Mutating a minibinder against a PTS EIIA protein

Our target is a PTS EIIA type-4 domain-containing protein from Lactobacillaceae.

Target sequence: MILVKILLTSHGHLAQGIASGFEFIAGKSDHIMTLELDEKGIGSYCDRLQELLDGETEPVLILADLKGGTPYNESYKYYLAHTEKTRVVSGLNLPMLLELVPQLSDNTTLDEAVQTVLQAGTNGIEVAQDQQDDDDDIEF

Starting minibinder: MSPAERRLLELRYDELRGFFRGSTRSLRRQIRASGLGEAEKAERFAALRRQVERYRAVLARLAAPLQ

Computed backbone of the complex, before any changes:
């Protein structure tokens, strides 16, 4: 059985905050891990990232806060050395998790998970507006 | 189940349902507003219907303890 794991990685406490919001809405999940760049600096972060990912036997989808930041860049370096094990996506937000995690199964591939978070992450960003479409057509 | 546990599950269900409904509404709007041809729109609506079925399955699992 192959179950994709999700690593949330960020500058400061953002990753844990997103995980907390997810758990409040959807309950706890064994699929979510966090790693945060903190005051211990980049060297400590790199060591912890390597150790966490090397210790994980399942495929890992890495969701980093900012494209071009240390969490993203170091995760991408890992991906280049482990292209079947990991994928890296930037722009971490709560909609990505709310869409992906409750639907994870042993049939979910890393590439399918990537497509899910790309859609969810962008689709979850919108200007508040009147609902012009009839919501009664949504059967749930 | 305690009354407090029931209230929490109901809150979670309502919040996740609201999120899924919003996602569906947004995707439907995007497909309708697209410049895609008729055949491509039909494919996108079919994919959306499959996504809605997945949402319903998730919600049903969340609601199971409330039965």
């Amino acid at each position: 059985m192959i179950l994709v794991k999700i690593l949330l990685t960020s500058h400061g406490h953002l990753a844990q905050g997103i995980a907390s919001g997810f758990e409040f809405i959807a309950g706890k999940s064994d699929h979510i891990m966090t790693l945060e760049l903190d005051e211990k600096g980049i060297g400590s972060y790199c060591d912890r990232l390597q150790e966490l990912l090397d210790g994980e036997t399942e495929p890992v989808l890495i969701l980093a806060d900012l494209k071009g930041g240390t969490p993203y860049n170091e995760s991408y370096k890992y991906y280049l050395a482990h292209t079947e094990k990991t994928r890296v996506v930037s722009g971490l937000n709560l909609p990505m998790l709310l869409e992906l995690v409750p639907q994870l199964s042993d049939n979910t591939t890393l590439d399918e998970a990537v497509q899910t978070v790309l859609q969810a992450g962008t689709n979850g960003i919108e200007v508040a507006q009147d609902q012009q479409d009839d919501d009664d057509d949504i059967e749930f | 189940m305690s009354p407090a546990e029931r209230r929490l599950l109901e809150l979670r269900y309502d919040e996740l349902r609201g999120f899924f409904r919003g996602s569906t509404r947004s995707l439907r709007r995007q497909i309708r507003a697209s410049g895609l041809g008729e055949a491509e729109k039909a494919e996108r609506f079919a994919a959306l219907r499959r996504q809605v079925e997945r949402y319903r399955a998730v919600l049903a699992r969340l609601a199971a303890p409330l039965q």

Every structure and binding outcome here is computed rather than measured.

We begin with R25K. In the binder's first helix, R25 rests against target Q131 and forms a salt bridge with D135. With lysine in place, the binder is predicted to bind about as well. Its modelled pose is too uncertain to read contacts from, and the starting design remains our incumbent, the best so far.

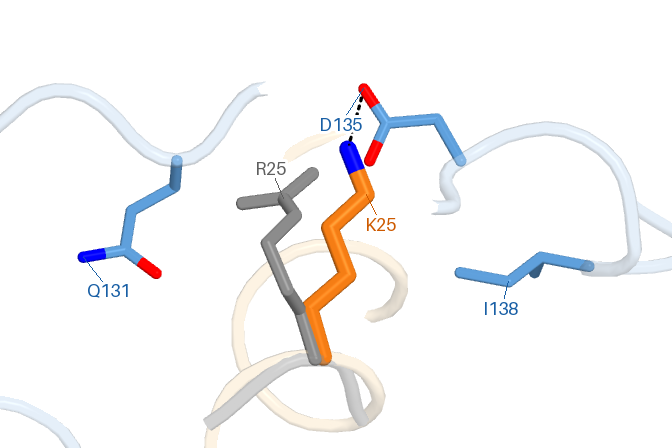
R25K near target Q131, D135 and I138, with the old side chain gray, the new one orange and target residues blue. In every panel, a dashed line is a polar contact in that particular model; the text counts only contacts that most of the models share.

Next is F20N, in the same helix, where the phenylalanine lies against target F140. The target is predicted to be engaged less well than by the incumbent, so F20 stays. No reliable pose emerges, but a small polar amide is probably a poor substitute for a ring against another ring.

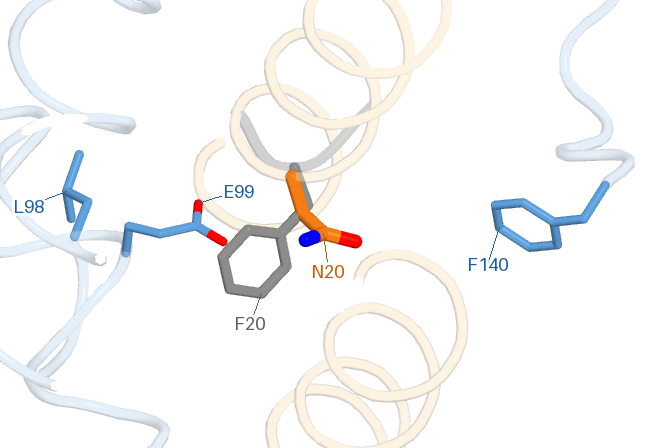
F20N with target L98, E99 and F140.

R61E takes us to the second helix, where R61 hydrogen-bonds to the backbone of target P102. Swapped into the incumbent, it hardly alters predicted binding. The glutamate finds no lasting partner, and binder Q51 loses its bond to target Q119, which suggests neither bond matters much. We keep R61.

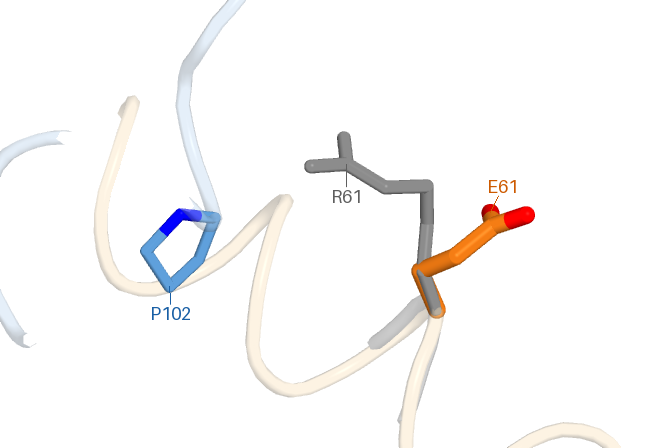
R61E beside target P102.

R25N returns to the arginine that pairs with target D135. The modelled interaction keeps roughly the incumbent's strength. Asparagine touches target D134 and bonds to the backbone of D135. Elsewhere, binder S23 and R29 gain hydrogen bonds while R21 and Q51 lose some. These exchanges may cancel out, and the incumbent stands.

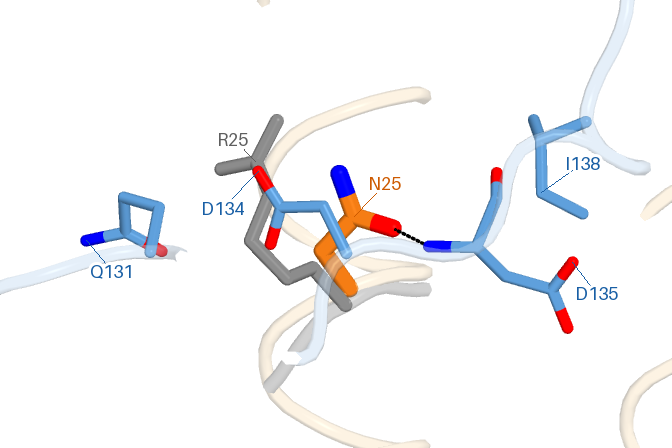
R25N with target Q131, D134, D135 and I138.

Now consider L62Y, at a second-helix leucine with no consistent target contact. After this mutation, the binder shows a predicted gain in affinity. The tyrosine lies against target A26 and hydrogen-bonds to its backbone, so its length and hydroxyl seem to bridge a gap that leucine cannot. This design becomes the incumbent.

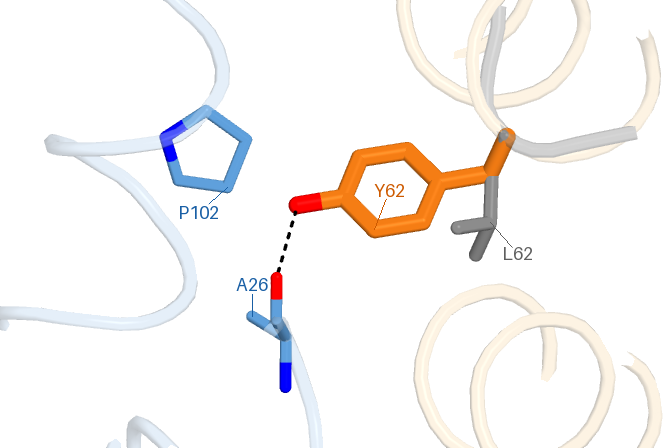
L62Y with target A26 and P102.

Y62I then exchanges that tyrosine, seated on target A26, for isoleucine. If it goes ahead, the incumbent is expected to be the better binder. The A26 contacts disappear, along with hydrogen bonds from binder R21, Q51 and R56. Hydrophobic character alone apparently falls short here, so we keep Y62.

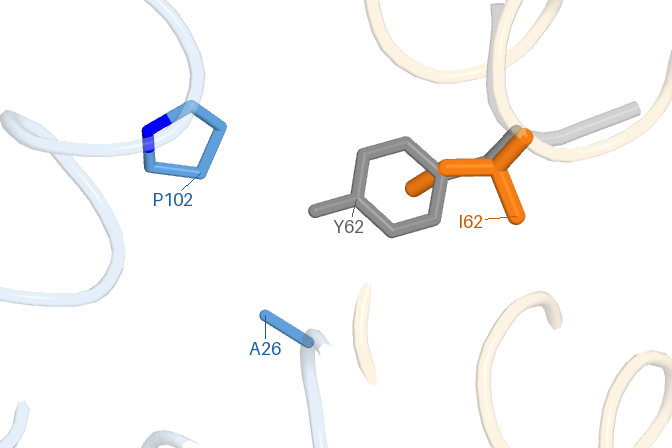
Y62I with target A26 and P102.

Back in the first helix, R12H replaces an arginine that bonds to the backbone of target E23 and F24 and leans on I25. With histidine in place, predicted binding is far worse, and there is no trustworthy pose. Histidine is probably too short to reproduce arginine's hydrogen bonds to those backbone carbonyls. R12 stays.

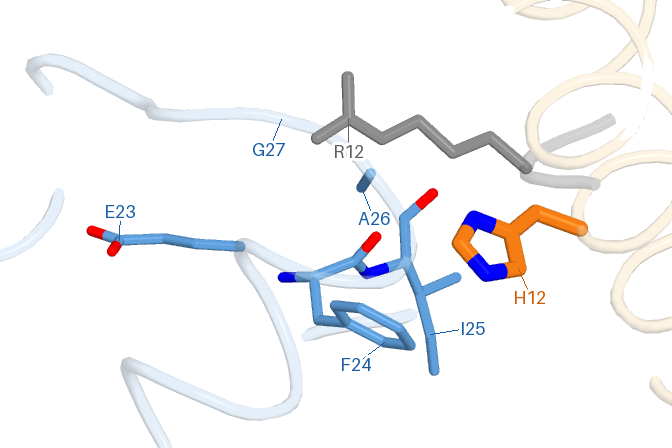
R12H with target E23 through G27.

L8F enlarges a first-helix residue that only grazes target F24. In the model, the target is engaged about as well as by the incumbent. The new ring does settle against F24, and binder E15 meets target I25, but these contacts may be too peripheral to help. We leave L8 alone.

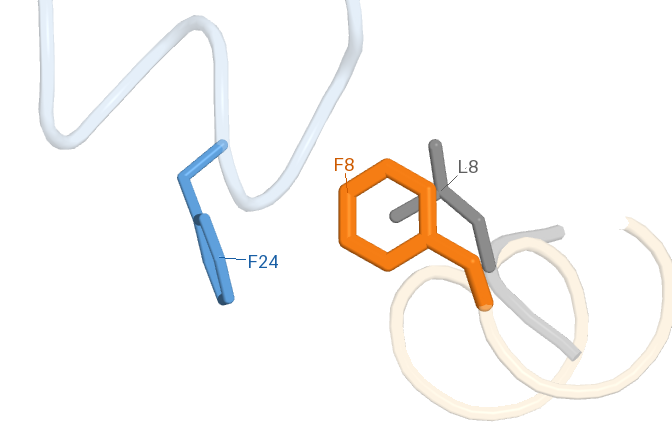
L8F beside target F24.

L16R puts a charge where a first-helix leucine lightly brushes target I25 and L98. The change severely impairs predicted binding, and we retain leucine. With no dependable pose, we can only infer that a long, charged side chain fits badly among these nonpolar neighbours. Light contact need not mean freedom to mutate.

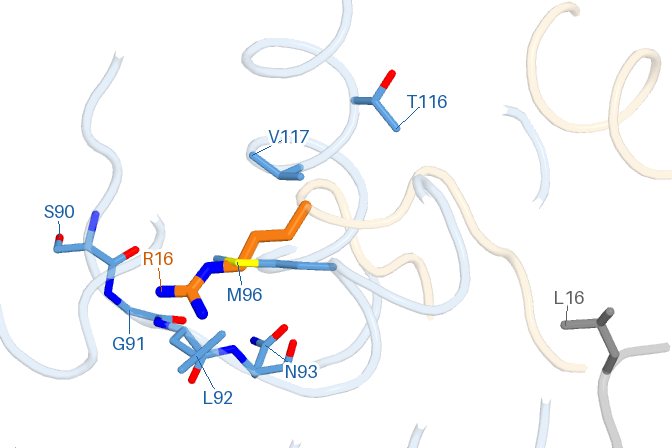
L16R laid onto the earlier design's pose, with target S90 through N93, M96, T116 and V117.

L11V shortens a first-helix leucine that sits against target F24. The computed interaction is about as strong as the incumbent's. Valine has no persistent contact with the target, so hydrophobic contact with F24 again seems to count for little. The mutation is not carried forward.

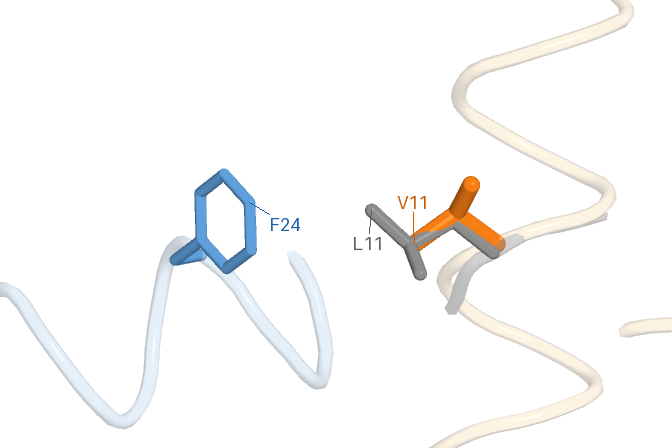
L11V beside target F24.

F20Y adds a hydroxyl to the binder ring that meets target F140. Afterwards, predicted affinity rises above the incumbent's. The ring keeps F140, and the residue now hydrogen-bonds to the backbone of target L98. Binder R54 also settles against target Q103, while binder Q51 lets go of target E99. Unlike asparagine, tyrosine offers a polar group without giving up the ring, which likely explains the difference. Y20 joins Y62 in the incumbent.

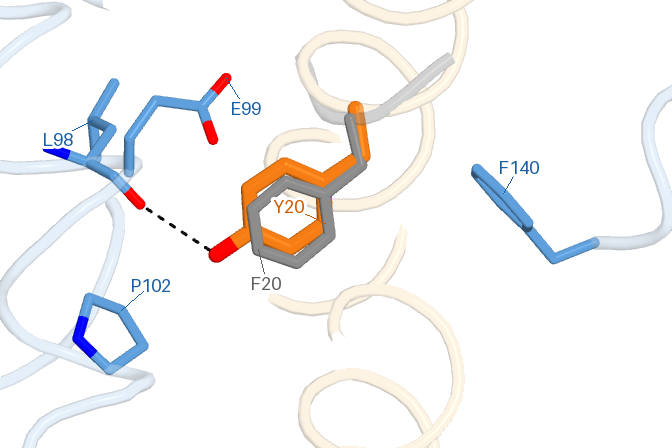
F20Y with target L98, E99, P102 and F140.

L27F alters a first-helix leucine resting on target Q119 and N123. Should we make it, the incumbent is expected to be roughly matched. Phenylalanine keeps both partners and adds a bond from its backbone to N123, while binder Q51 loses its bond to Q119. The extra bulk seems to offer these polar neighbours little, and L27 stays.

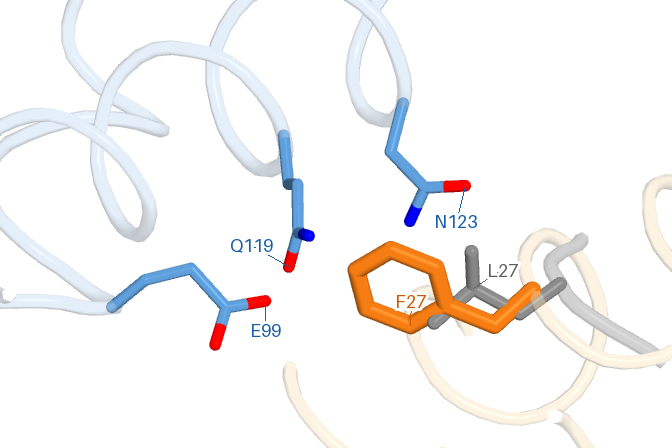
L27F with target E99, Q119 and N123.

R61L revisits the arginine bonded to the backbone of target P102. With leucine there, the binder is predicted to hold the target much as before. Like glutamate, leucine makes no stable contact, further evidence that this bond is dispensable. The incumbent is unchanged.

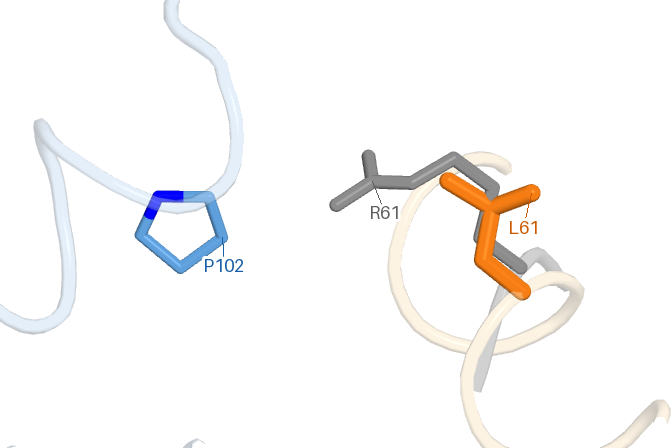
R61L beside target P102.

R25D reverses the charge of a residue that, in the incumbent, bonds to target Q131, touches D134 and pairs with D135. The modelled design engages the target less well. Aspartate only skims Q131, and binder R21, T24 and R28 lose contacts with the target's tail, although binder S26 gains a bond to target N123. Since lysine and neutral asparagine are both tolerated, repulsion from the acidic tail is a likelier cause than the missing salt bridge. We keep R25.

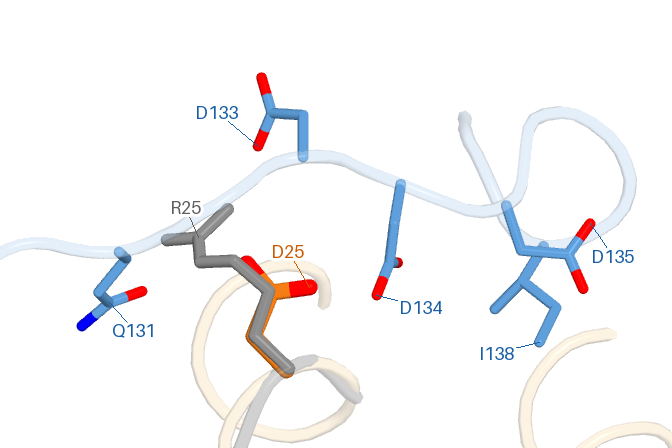
R25D with target Q131, D133, D134, D135 and I138.

Next door, S26R replaces a serine that hydrogen-bonds to target E126. The swap leaves predicted binding essentially unaltered. Arginine forms a salt bridge with E126 and bonds to the backbone of target N123, but the cost of ordering and desolvating a long side chain may offset that. Serine remains.

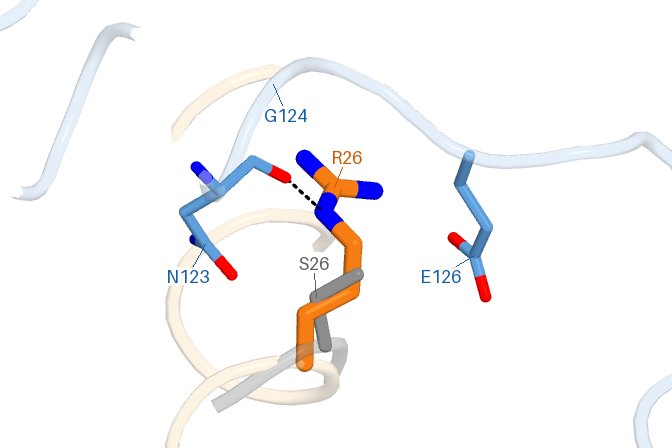
S26R with target N123, G124 and E126.

E15L changes a first-helix glutamate that hardly reaches target I25. The predicted interaction gains greatly in strength, and this design becomes the incumbent. Leucine nestles against I25. Binder R12 and L16 now touch target G27 and A26 respectively, and binder S26 bonds to target N123, while binder L11 and Q51 lose their contacts with target F24 and Q119. Replacing a charge with a nonpolar side chain probably lets the helix sit more snugly on this hydrophobic patch.

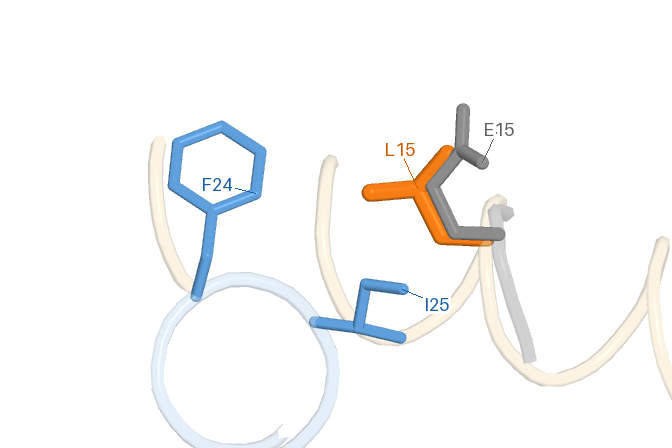
E15L with target F24 and I25.

The best design overall is therefore E15L+F20Y+L62Y. It is predicted to bind far better than the starting design, and its interface is modelled with confidence.

Final minibinder: MSPAERRLLELRYDLLRGFYRGSTRSLRRQIRASGLGEAEKAERFAALRRQVERYRAVLARYAAPLQ

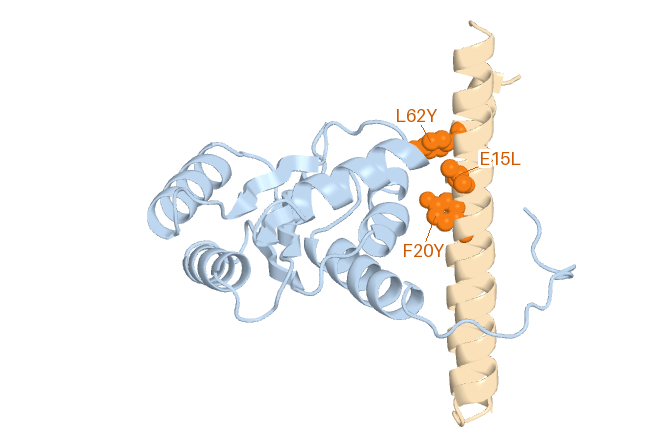
The final complex, with the target pale blue, the binder pale orange and the side chains of E15L+F20Y+L62Y as orange spheres.

So what does this target want? Around target E23 to G27, the predictions favor a binder with arginine at 12 to reach the backbone, leucines at 15 and 16 to cover I25, and tyrosine at 62 to meet A26. They also favor tyrosine at binder position 20, linking target F140 to the backbone of L98. Binder R17, R21, V52, Y55, R56 and L59 surround F140 as well, and binder F19 covers target P95, L98 and E99, though none of those binder positions is tested here.

The predictions are indifferent to the mutations tried at binder positions 8, 11, 26, 27 and 61, even those that add contacts. They argue against histidine at 12, against charge at 15 or 16, against giving up the ring at 20 or 62, and against an acid at 25, facing the target's acidic tail.